Side-chain recognition in a nanobody modelled against CutA

A glutamate on a β-strand, presenting both its carboxylate and its backbone for hydrogen bonding, was the most distinctive residue of this site on the divalent-cation tolerance protein CutA from Gimesia. The surrounding surface, built largely of strands, mixed aromatic and aliphatic side chains with charged ones. All structures and binding outcomes described here were computed predictions, with no measured affinities behind them.

Target sequence: MSIITTGHIFLKRPYEVANATALKQVLQEQGGELHGSSDERYWELIKHQLIITIKVQPITELLDQCQTELSLLGLAPDDVPEVITVEGLMESIDLCQSITDQLASSLAGVTGGAEHCH

Starting nanobody: EVQLVESGGGLVQPGGSLRLSCAASGFTFSTGIMGWFRQAPGQEREFVALILPYSRRPDYEDSAKGRFTISRDNAKNTVYLQMNSLKPEDTGVYFCAAIDYLRGDISNFDYWGQGTQVTVSS

Structure prediction before any mutation:
């Protein structure tokens, strides 16, 4: 069932003020409705009837899901303590890819940087 | 312990309606992503609907759009699926599911109910 799309961004440093601020700013710049959890580790973005979720989790919670991407990037789990996951239904694939690319670009300039696969 | 208990299934004629309920306990319901899945005999379980905890925005698989409505009542720790204009192809076991957003990829629901049977037949 290909009704959910996923993008992963691997953070090379723990999720802290600088990369949390960069994440929030990218999401705010999308427009639409933005709803976040109090710890800023979970976001719901609603734009043009499309729903995108963004979640920040330790890599240890996502090892099975991310092993292929980590291998393609030449990264070990110890190198990437946190992962941002961008998800939506298949009709949102373009928006998911755009948000993933913008997050990766913005977070690459934050302390320690970030990586993602296309 | 997380428990999800579905109710409201039954036998209905084509074109009819049913309202499913799912009572949840054992996690912080107000922060949970809640969903409904269905499984026909001999087929894989398929996504029907989900509802987000913060925006409360629903999302549906294509065949449910315009016919089904998911909703949540955080005061009662309950999620609902109102099913209208039912068709024989809607027949199956309907499962309530939940994700605590602090766990795994959200494409993988962590908690499942036992299911409630829906049969659409003339």
């Amino acid at each position: 069932m290909s009704i959910i799309t996923t993008g992963h961004i691997f953070l090379k440093r723990p999720y802290e003020v600088a990369n949390a601020t960069a994440l929030k700013q990218v999401l705010q710049e999308q427009g639409g409705e933005l709803h976040g959890s109090s710890d800023e580790r979970y976001w719901e973005l609603i734009k043009h009837q499309l729903i995108i979720t963004i979640k920040v989790q330790p890599i240890t919670e996502l090892l099975d899901q991310c092993q292929t991407e980590l291998s393609l990037l030449g990264l070990a789990p110890d190198d990437v303590p946190e992962v941002i996951t961008v998800e939506g239904l298949m009709e949102s694939i373009d928006l998911c890819q755009s948000i993933t690319d913008q997050l990766a670009s913005s977070l690459a300039g934050v302390t320690g940087g970030a990586e993602h696969c296309h | 312990e997380v428990q999800l208990v579905e109710s409201g299934g039954g036998l209905v004629q084509p074109g009819g309606s049913l309202r499913l309920s799912c009572a949840a306990s054992g996690f912080t319901f107000s922060t949970g992503i809640m969903g409904w899945f269905r499984q026909a005999p001999g087929q894989e379980r398929e996504f029907v609907a989900l509802i987000l905890p913060y925006s409360r925005r629903p999302d549906y698989e294509d065949s449910a759009k315009g016919r089904f409505t998911i909703s949540r009542d955080n005061a009662k720790n309950t999620v609902y699926l109102q099913m209208n204009s039912l068709k024989p192809e809607d027949t199956g076991v309907y499962f309530c599911a939940a994700i605590d957003y602090l766990r795994g990829d959200i494409s993988n629901f962590d908690y499942w109910g036992q299911g409630t049977q829906v049969t659409v037949s003339s």

Residues were numbered sequentially along each chain, without an antibody numbering scheme. In the starting model, the nanobody's CDR2 loop gathered L52, Y54 and S55 around that glutamate, target E44, while CDR3 reached target Y42, T53, K55 and E87. In each round, a script made one or two mutations in the incumbent, the best design up to that point, and the variant was compared with it.

1. L52G, in CDR2, greatly reduced predicted binding. The leucine had rested against target E44 and I51, and without it the nanobody could not be placed reliably. Glycine has no side chain to fill that space and also loosens the backbone, either of which could account for the loss.

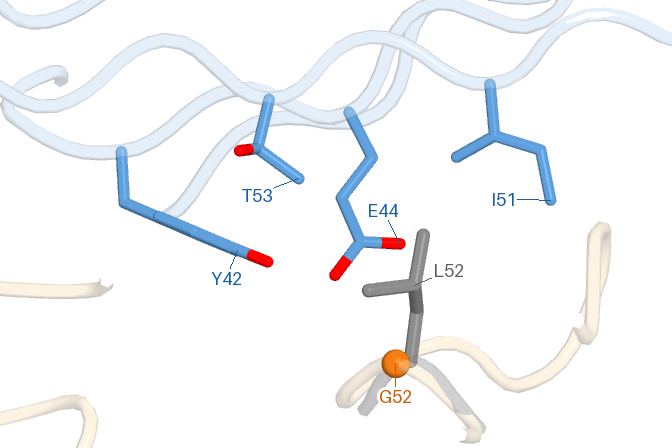
L52G laid onto the earlier pose near target Y42, E44, I51 and T53, with the old side chain gray, the new residue orange and target residues blue. Only one of the repeated predictions is pictured each time, with dashes for its possible hydrogen bonds; some don't hold up in repeat predictions, and the text doesn't count them.

2. I106Y, in CDR3, left predicted binding essentially unchanged and was not kept. Like the isoleucine, the tyrosine lay against target T53 and E87 and made a backbone hydrogen bond to E87. It also reached target I4 and K55, so there was room for a ring, although the wider contact brought no clear advantage.

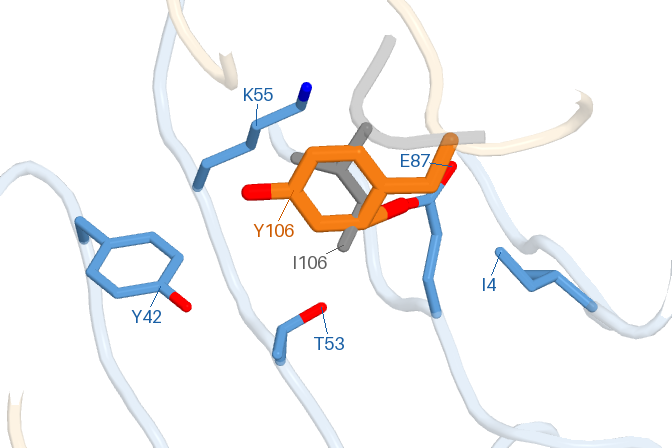
I106Y among target I4, Y42, T53, K55 and E87.

3. L52K was inferior to the incumbent by the score. The leucine's contacts with target E44 and I51 gave way to an uncertain binding geometry. Lysine might seem a natural partner for the glutamate, but its charge was probably costly to bury beside the target's isoleucine.

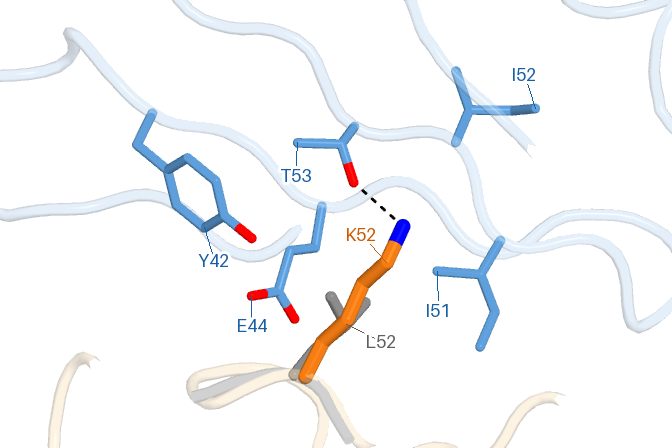
L52K with target Y42, E44, I51, I52 and T53.

4. D59W/D105K, spanning CDR2 and CDR3, was about level by the score, and the starting design stayed. Both aspartates had been near like charges, binder D59 by target E91 and binder D105 by target E87. The tryptophan preserved packing with target I51 and L89 and added M90, while the lysine met target Q65. The mutations could each have been neutral, or their effects could have cancelled.

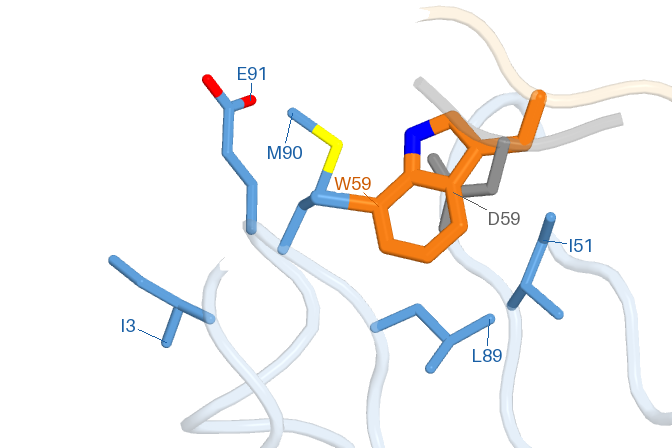
D59W beside target I3, I51, L89, M90 and E91.

5. With Y54H, in CDR2, predicted binding was sharply reduced. The tyrosine had covered target S37, Y42 and E44 and formed a backbone hydrogen bond to E44, whereas the histidine variant had no dependable placement. A smaller, more polar ring apparently could not cover the same surface.

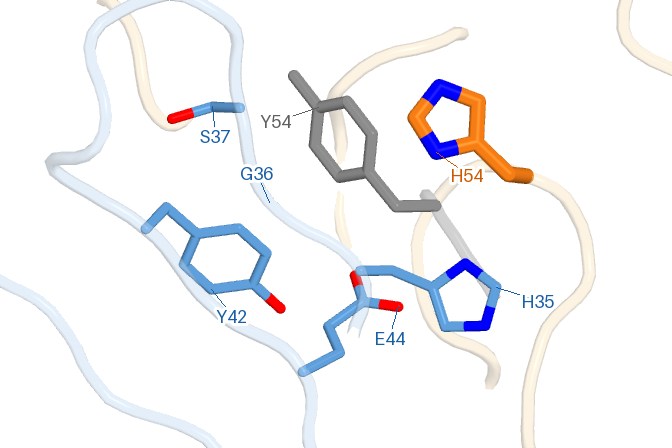
Y54H superimposed on the earlier pose, with target H35, G36, S37, Y42 and E44.

6. S55K, at the next CDR2 position, was far inferior by the score. The serine had touched target H35 and hydrogen-bonded to target E44 through both backbone and side chain. No trustworthy complex emerged with lysine. Its charge complemented the glutamate, but its long chain probably could not reproduce the close fit of a small hydroxyl group.

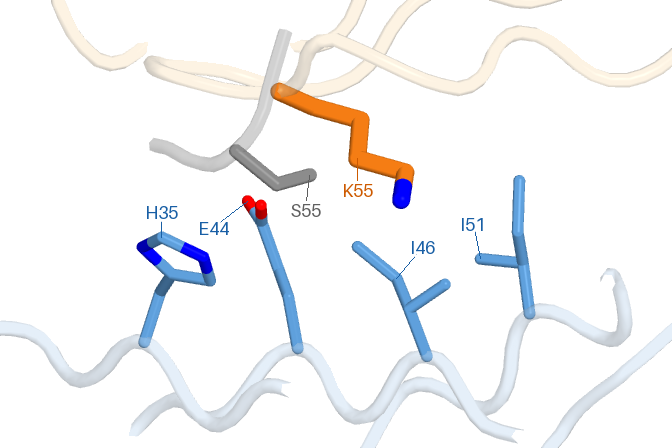
S55K laid onto the earlier pose beside target H35, E44, I46 and I51.

7. L52K/P58M, both in CDR2, strongly reduced predicted binding. The leucine had packed against target E44 and I51, while the proline had only grazed I51, and the variant's position on the target was uncertain. Because L52K alone had cost less in round 3, the methionine seemed to add a penalty in this setting.

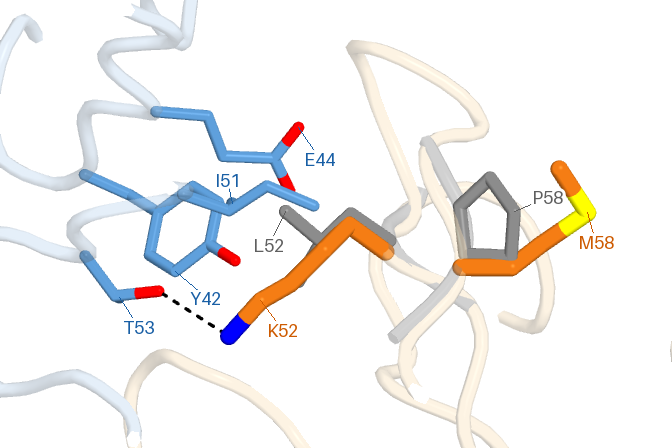
L52K/P58M with target Y42, E44, I51 and T53.

8. D105S/I106Y, in CDR3, improved predicted binding and became the incumbent. The serine removed a negative charge near target E87 and made only slight contact there and with target K55. The tyrosine kept the backbone hydrogen bond to E87 and spread across target I4, T53, G88 and L89. Since I106Y alone had been neutral, relief of charge repulsion plausibly contributed, either directly or by letting the ring settle differently.

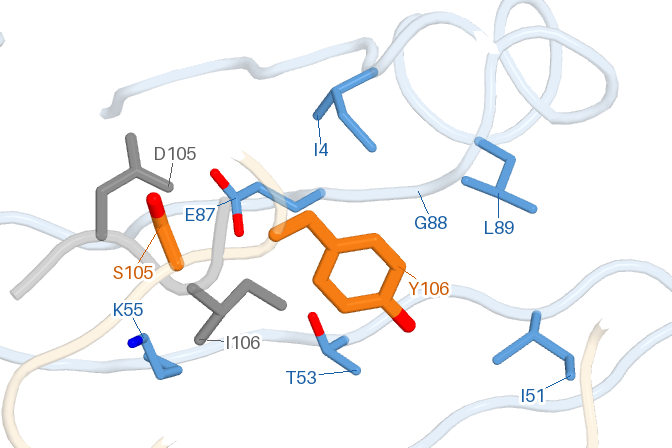
D105S/I106Y among target I4, T53, K55, E87, G88 and L89.

9. R56G, in CDR2, was inferior by the score to the new incumbent. Arginine and glycine alike only brushed target E44, but the neighbouring binder residue R57 lost its salt bridge to target E33. The cost therefore looked indirect, perhaps arising from a more flexible loop that held R57 less well.

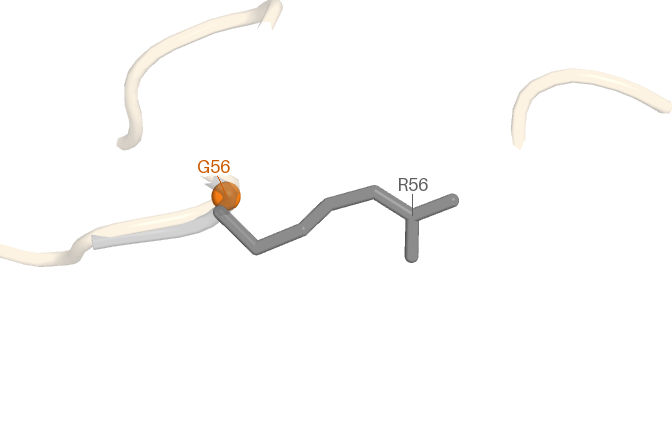
R56G, with no target residue near enough to be drawn.

10. I33V/Y106R, in CDR1 and CDR3, reduced predicted binding by a wide margin. The valine kept the isoleucine's glancing contact with target Y42. The arginine lost the tyrosine's packing on target I4, T53, G88 and L89 and its backbone hydrogen bond to E87, leaving only light contacts. This suggested that a flexible cation was a poor substitute for the ring, although neither mutation was tested alone.

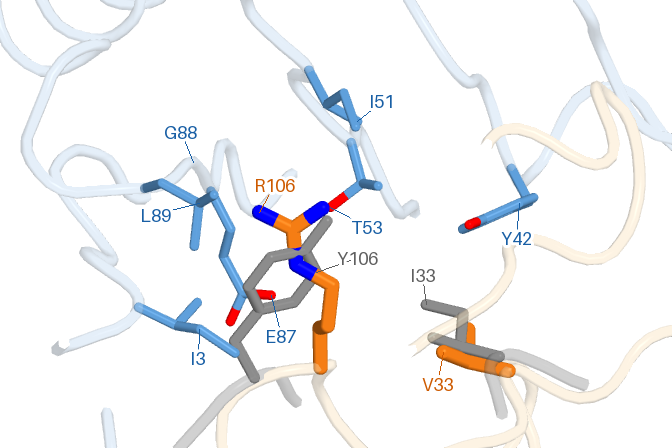
I33V/Y106R with target I3, Y42, T53, E87, G88 and L89.

11. Y101S/L102T, in CDR3, proved inferior by the score. The tyrosine had hydrogen-bonded to target D39 and leaned on target Y42, whereas the serine made a backbone hydrogen bond to target K55. The threonine lost the leucine's backbone bond to target Q57 and merely skimmed K55 and E61. Shorter side chains seemed to offer too little reach, but the loss could not be apportioned between them.

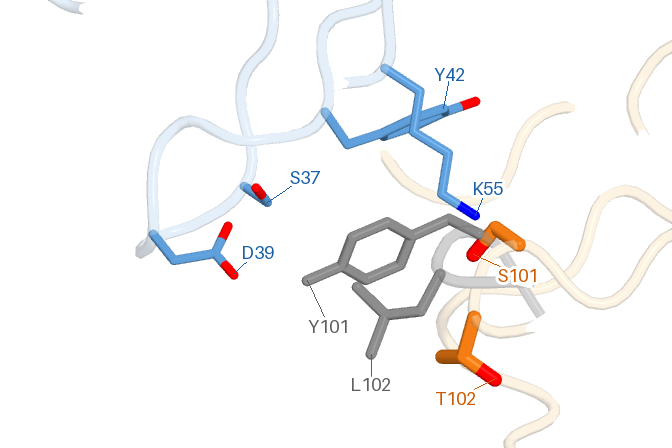
Y101S/L102T near target S37, D39, Y42 and K55.

12. Predicted binding was greatly reduced by Y54D/Y101N, in CDR2 and CDR3. Both tyrosines had lain against target Y42, with binder Y54 also covering target H35, S37 and E44 and binder Y101 bonding to target D39. The variant could not be docked with confidence. Loss of aromatic surface and a new carboxylate near target E44 were both plausible causes.

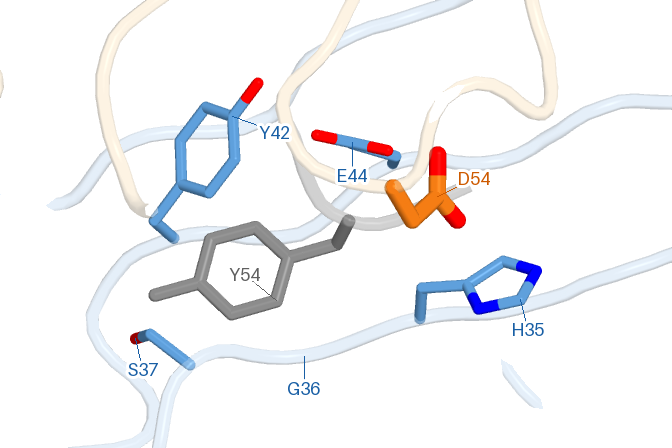
Y54D placed on the earlier pose among target H35, G36, S37, Y42 and E44.

13. P53N, in CDR2, was much inferior by the score. The proline had sat against target Y42, and the asparagine variant lacked a well-defined binding mode. Proline supplies a nonpolar ring and restricts the backbone, so it may also have positioned its binder neighbours L52 and Y54.

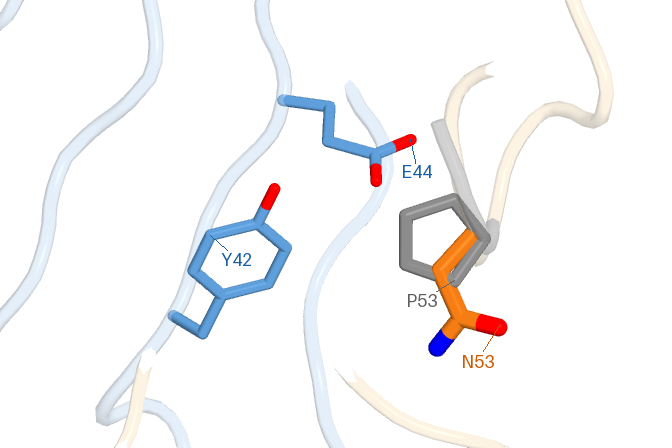
P53N next to target Y42 and E44.

14. Y54H, now in the design carrying D105S/I106Y, again reduced predicted binding severely. The tyrosine's contacts with target H35, S37, Y42 and E44 were replaced by no reliable arrangement. The gain in CDR3 evidently did not make this CDR2 tyrosine dispensable.

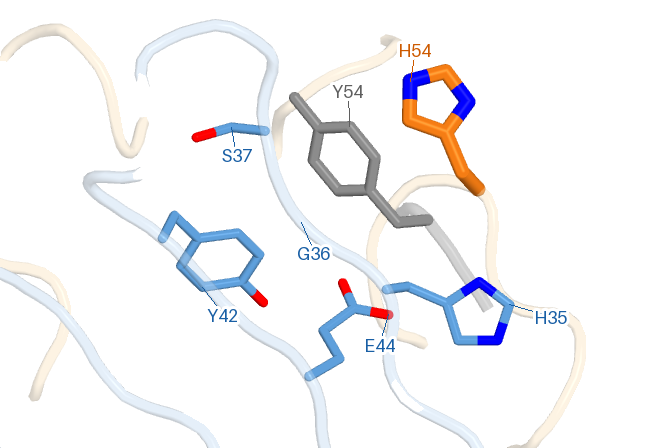
Y54H overlaid on the earlier pose beside target H35, G36, S37, Y42 and E44.

15. G32S, in CDR1, was far superior by the score and was carried forward. Neither glycine nor serine made steady contact with the target. Binder Y101, however, gained a hydrogen bond to target S37 and packing against S37 and D39. Serine permits fewer backbone conformations than glycine and may have steadied the adjacent loops, but the contacts did not reveal how the effect was transmitted.

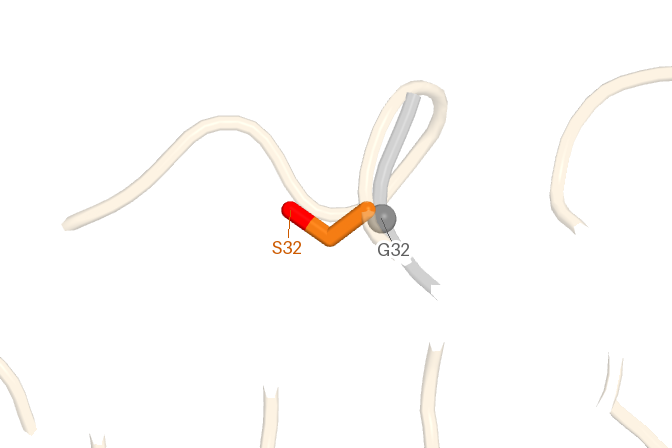
G32S, with no target residue close enough to appear.

16. Y54Q/Y106W, in CDR2 and CDR3, greatly reduced predicted binding. The glutamine retained contact with target Y42 and E44, including the backbone bond, but exchanged target S37 for G36. The tryptophan kept the tyrosine's contacts and added target I51, L89 and a hydrogen bond to T53. Elsewhere, binder I33 lost its packing with target Y42, binder F47 its packing with target L89, and binder R57 its salt bridge to target E33. The bulkier ring may have displaced other contacts, or the missing ring at position 54 may have dominated; the pair did not separate these explanations.

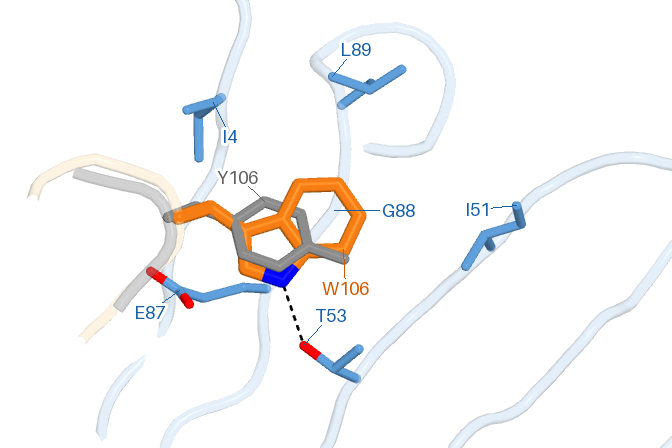
Y106W among target I4, I51, T53, E87, G88 and L89.

17. P58G/R103H, in CDR2 and CDR3, improved predicted binding, and both mutations passed into the incumbent. Position 58 remained in marginal contact with target I51. Where the arginine had only grazed target Q57 and E61, the histidine packed against E61, hydrogen-bonded to it and made a backbone bond to target K55, although binder L102 lost its packing there. The contacts pointed to a better fit for the compact histidine, but a contribution from the glycine could not be excluded.

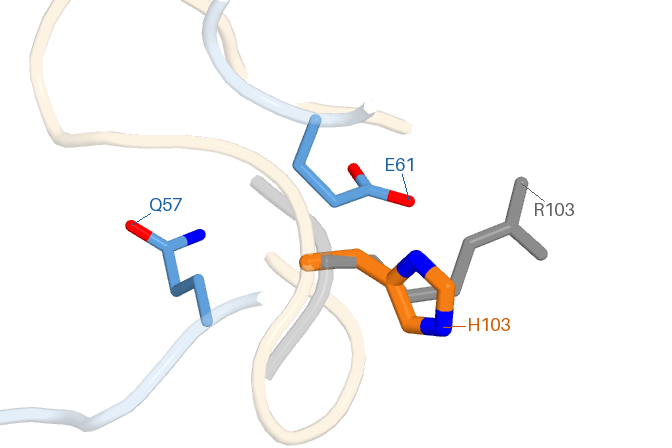
R103H with target Q57 and E61.

18. D59W, this time alone, was far inferior by the score. As in round 4, the tryptophan kept target I51 and L89, reached M90 and removed the like charge near E91. However, binder F47 lost its packing with target L89, binder L52 its packing with target T53, and binder K65 its salt bridge to target E91. The large ring probably crowded its neighbours. In round 4, D105K may have offset such a cost, or the earlier interface may have had less to lose.

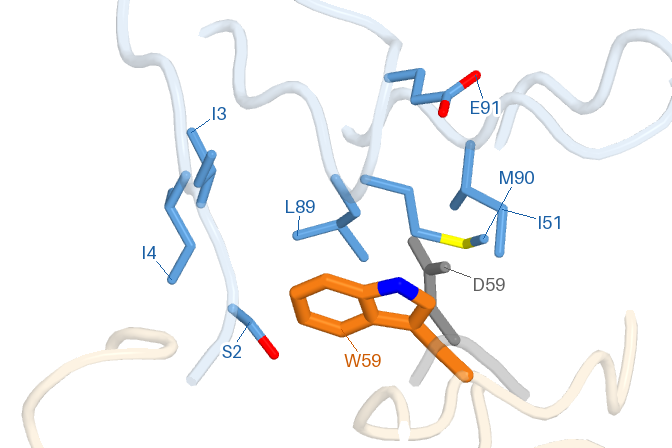
D59W near target I3, I4, I51, L89, M90 and E91.

19. D59E/N108T, in CDR2 and CDR3, sharply reduced predicted binding. The glutamate stayed against target I51 and L89 and remained near the like charge of E91, while the threonine gave up a faint contact with target Q65. Packing was also lost between binder F47 and target L89, binder Y101 and target D39, and binder L102 and target R41. The repeated loss at F47 hinted that a longer residue at position 59 disturbed the fit, though N108T could have shared responsibility.

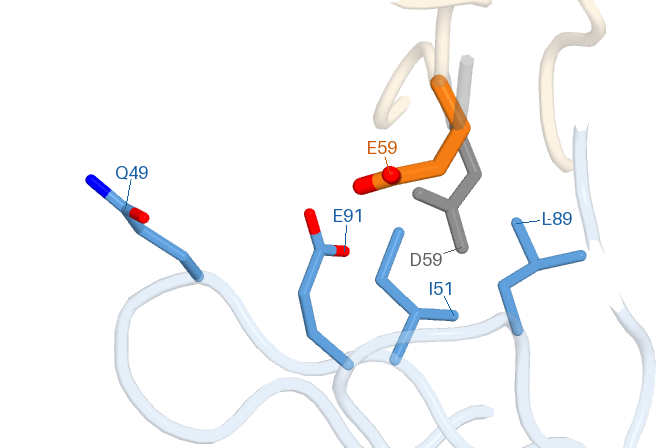
D59E beside target Q49, I51, L89 and E91.

The best design was the incumbent from round 17, carrying G32S/P58G/R103H/D105S/I106Y. It was far superior to the starting nanobody by the score, and its interface was predicted with confidence.

Final nanobody: EVQLVESGGGLVQPGGSLRLSCAASGFTFSTSIMGWFRQAPGQEREFVALILPYSRRGDYEDSAKGRFTISRDNAKNTVYLQMNSLKPEDTGVYFCAAIDYLHGSYSNFDYWGQGTQVTVSS

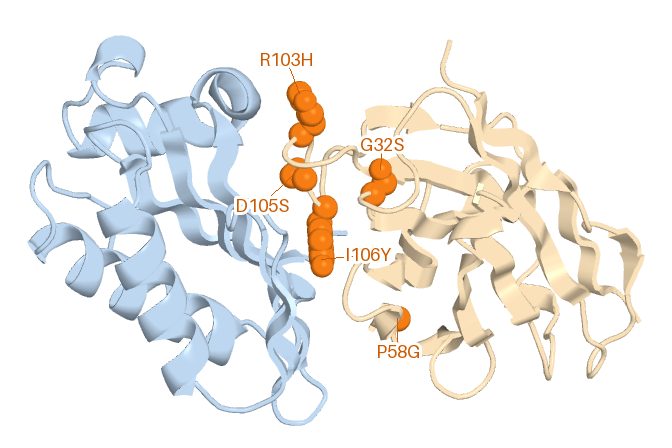
The whole final complex, with the target pale blue, the binder pale orange and the side chains that differ from the start as orange spheres.

The predictions favored a closely fitted CDR2 around target Y42, E44 and I51. On the binder, this meant an aliphatic leucine at 52, proline at 53, a full tyrosine ring at 54 and a small hydrogen-bonding serine at 55. Every variant that altered one of these was inferior by the score, including those that offered lysine to the target's glutamate. Salt bridges from binder R57 to target E33 and from framework K65 to target E91 accompanied this core, along with framework F47 against target I3 and L89.

In CDR3, the predictions favored tyrosine at 101 against target S37, D39 and Y42, and backbone hydrogen bonds from binder residues 102 to 104 to target K55 and Q57. Histidine at 103, facing target E61, was favored together with glycine at 58, as was a neutral serine at 105 together with tyrosine at 106, which lay across target I4, T53 and E87 to L89. Away from direct contact, serine was strongly preferred to glycine at binder position 32. The changes to avoid were smaller replacements for the interface tyrosines, glycine at 52 or 56, and, in the final setting, a residue larger than aspartate at 59. Neither an opposite charge nor extra local contact was enough to improve predicted binding when the surrounding interface gave way.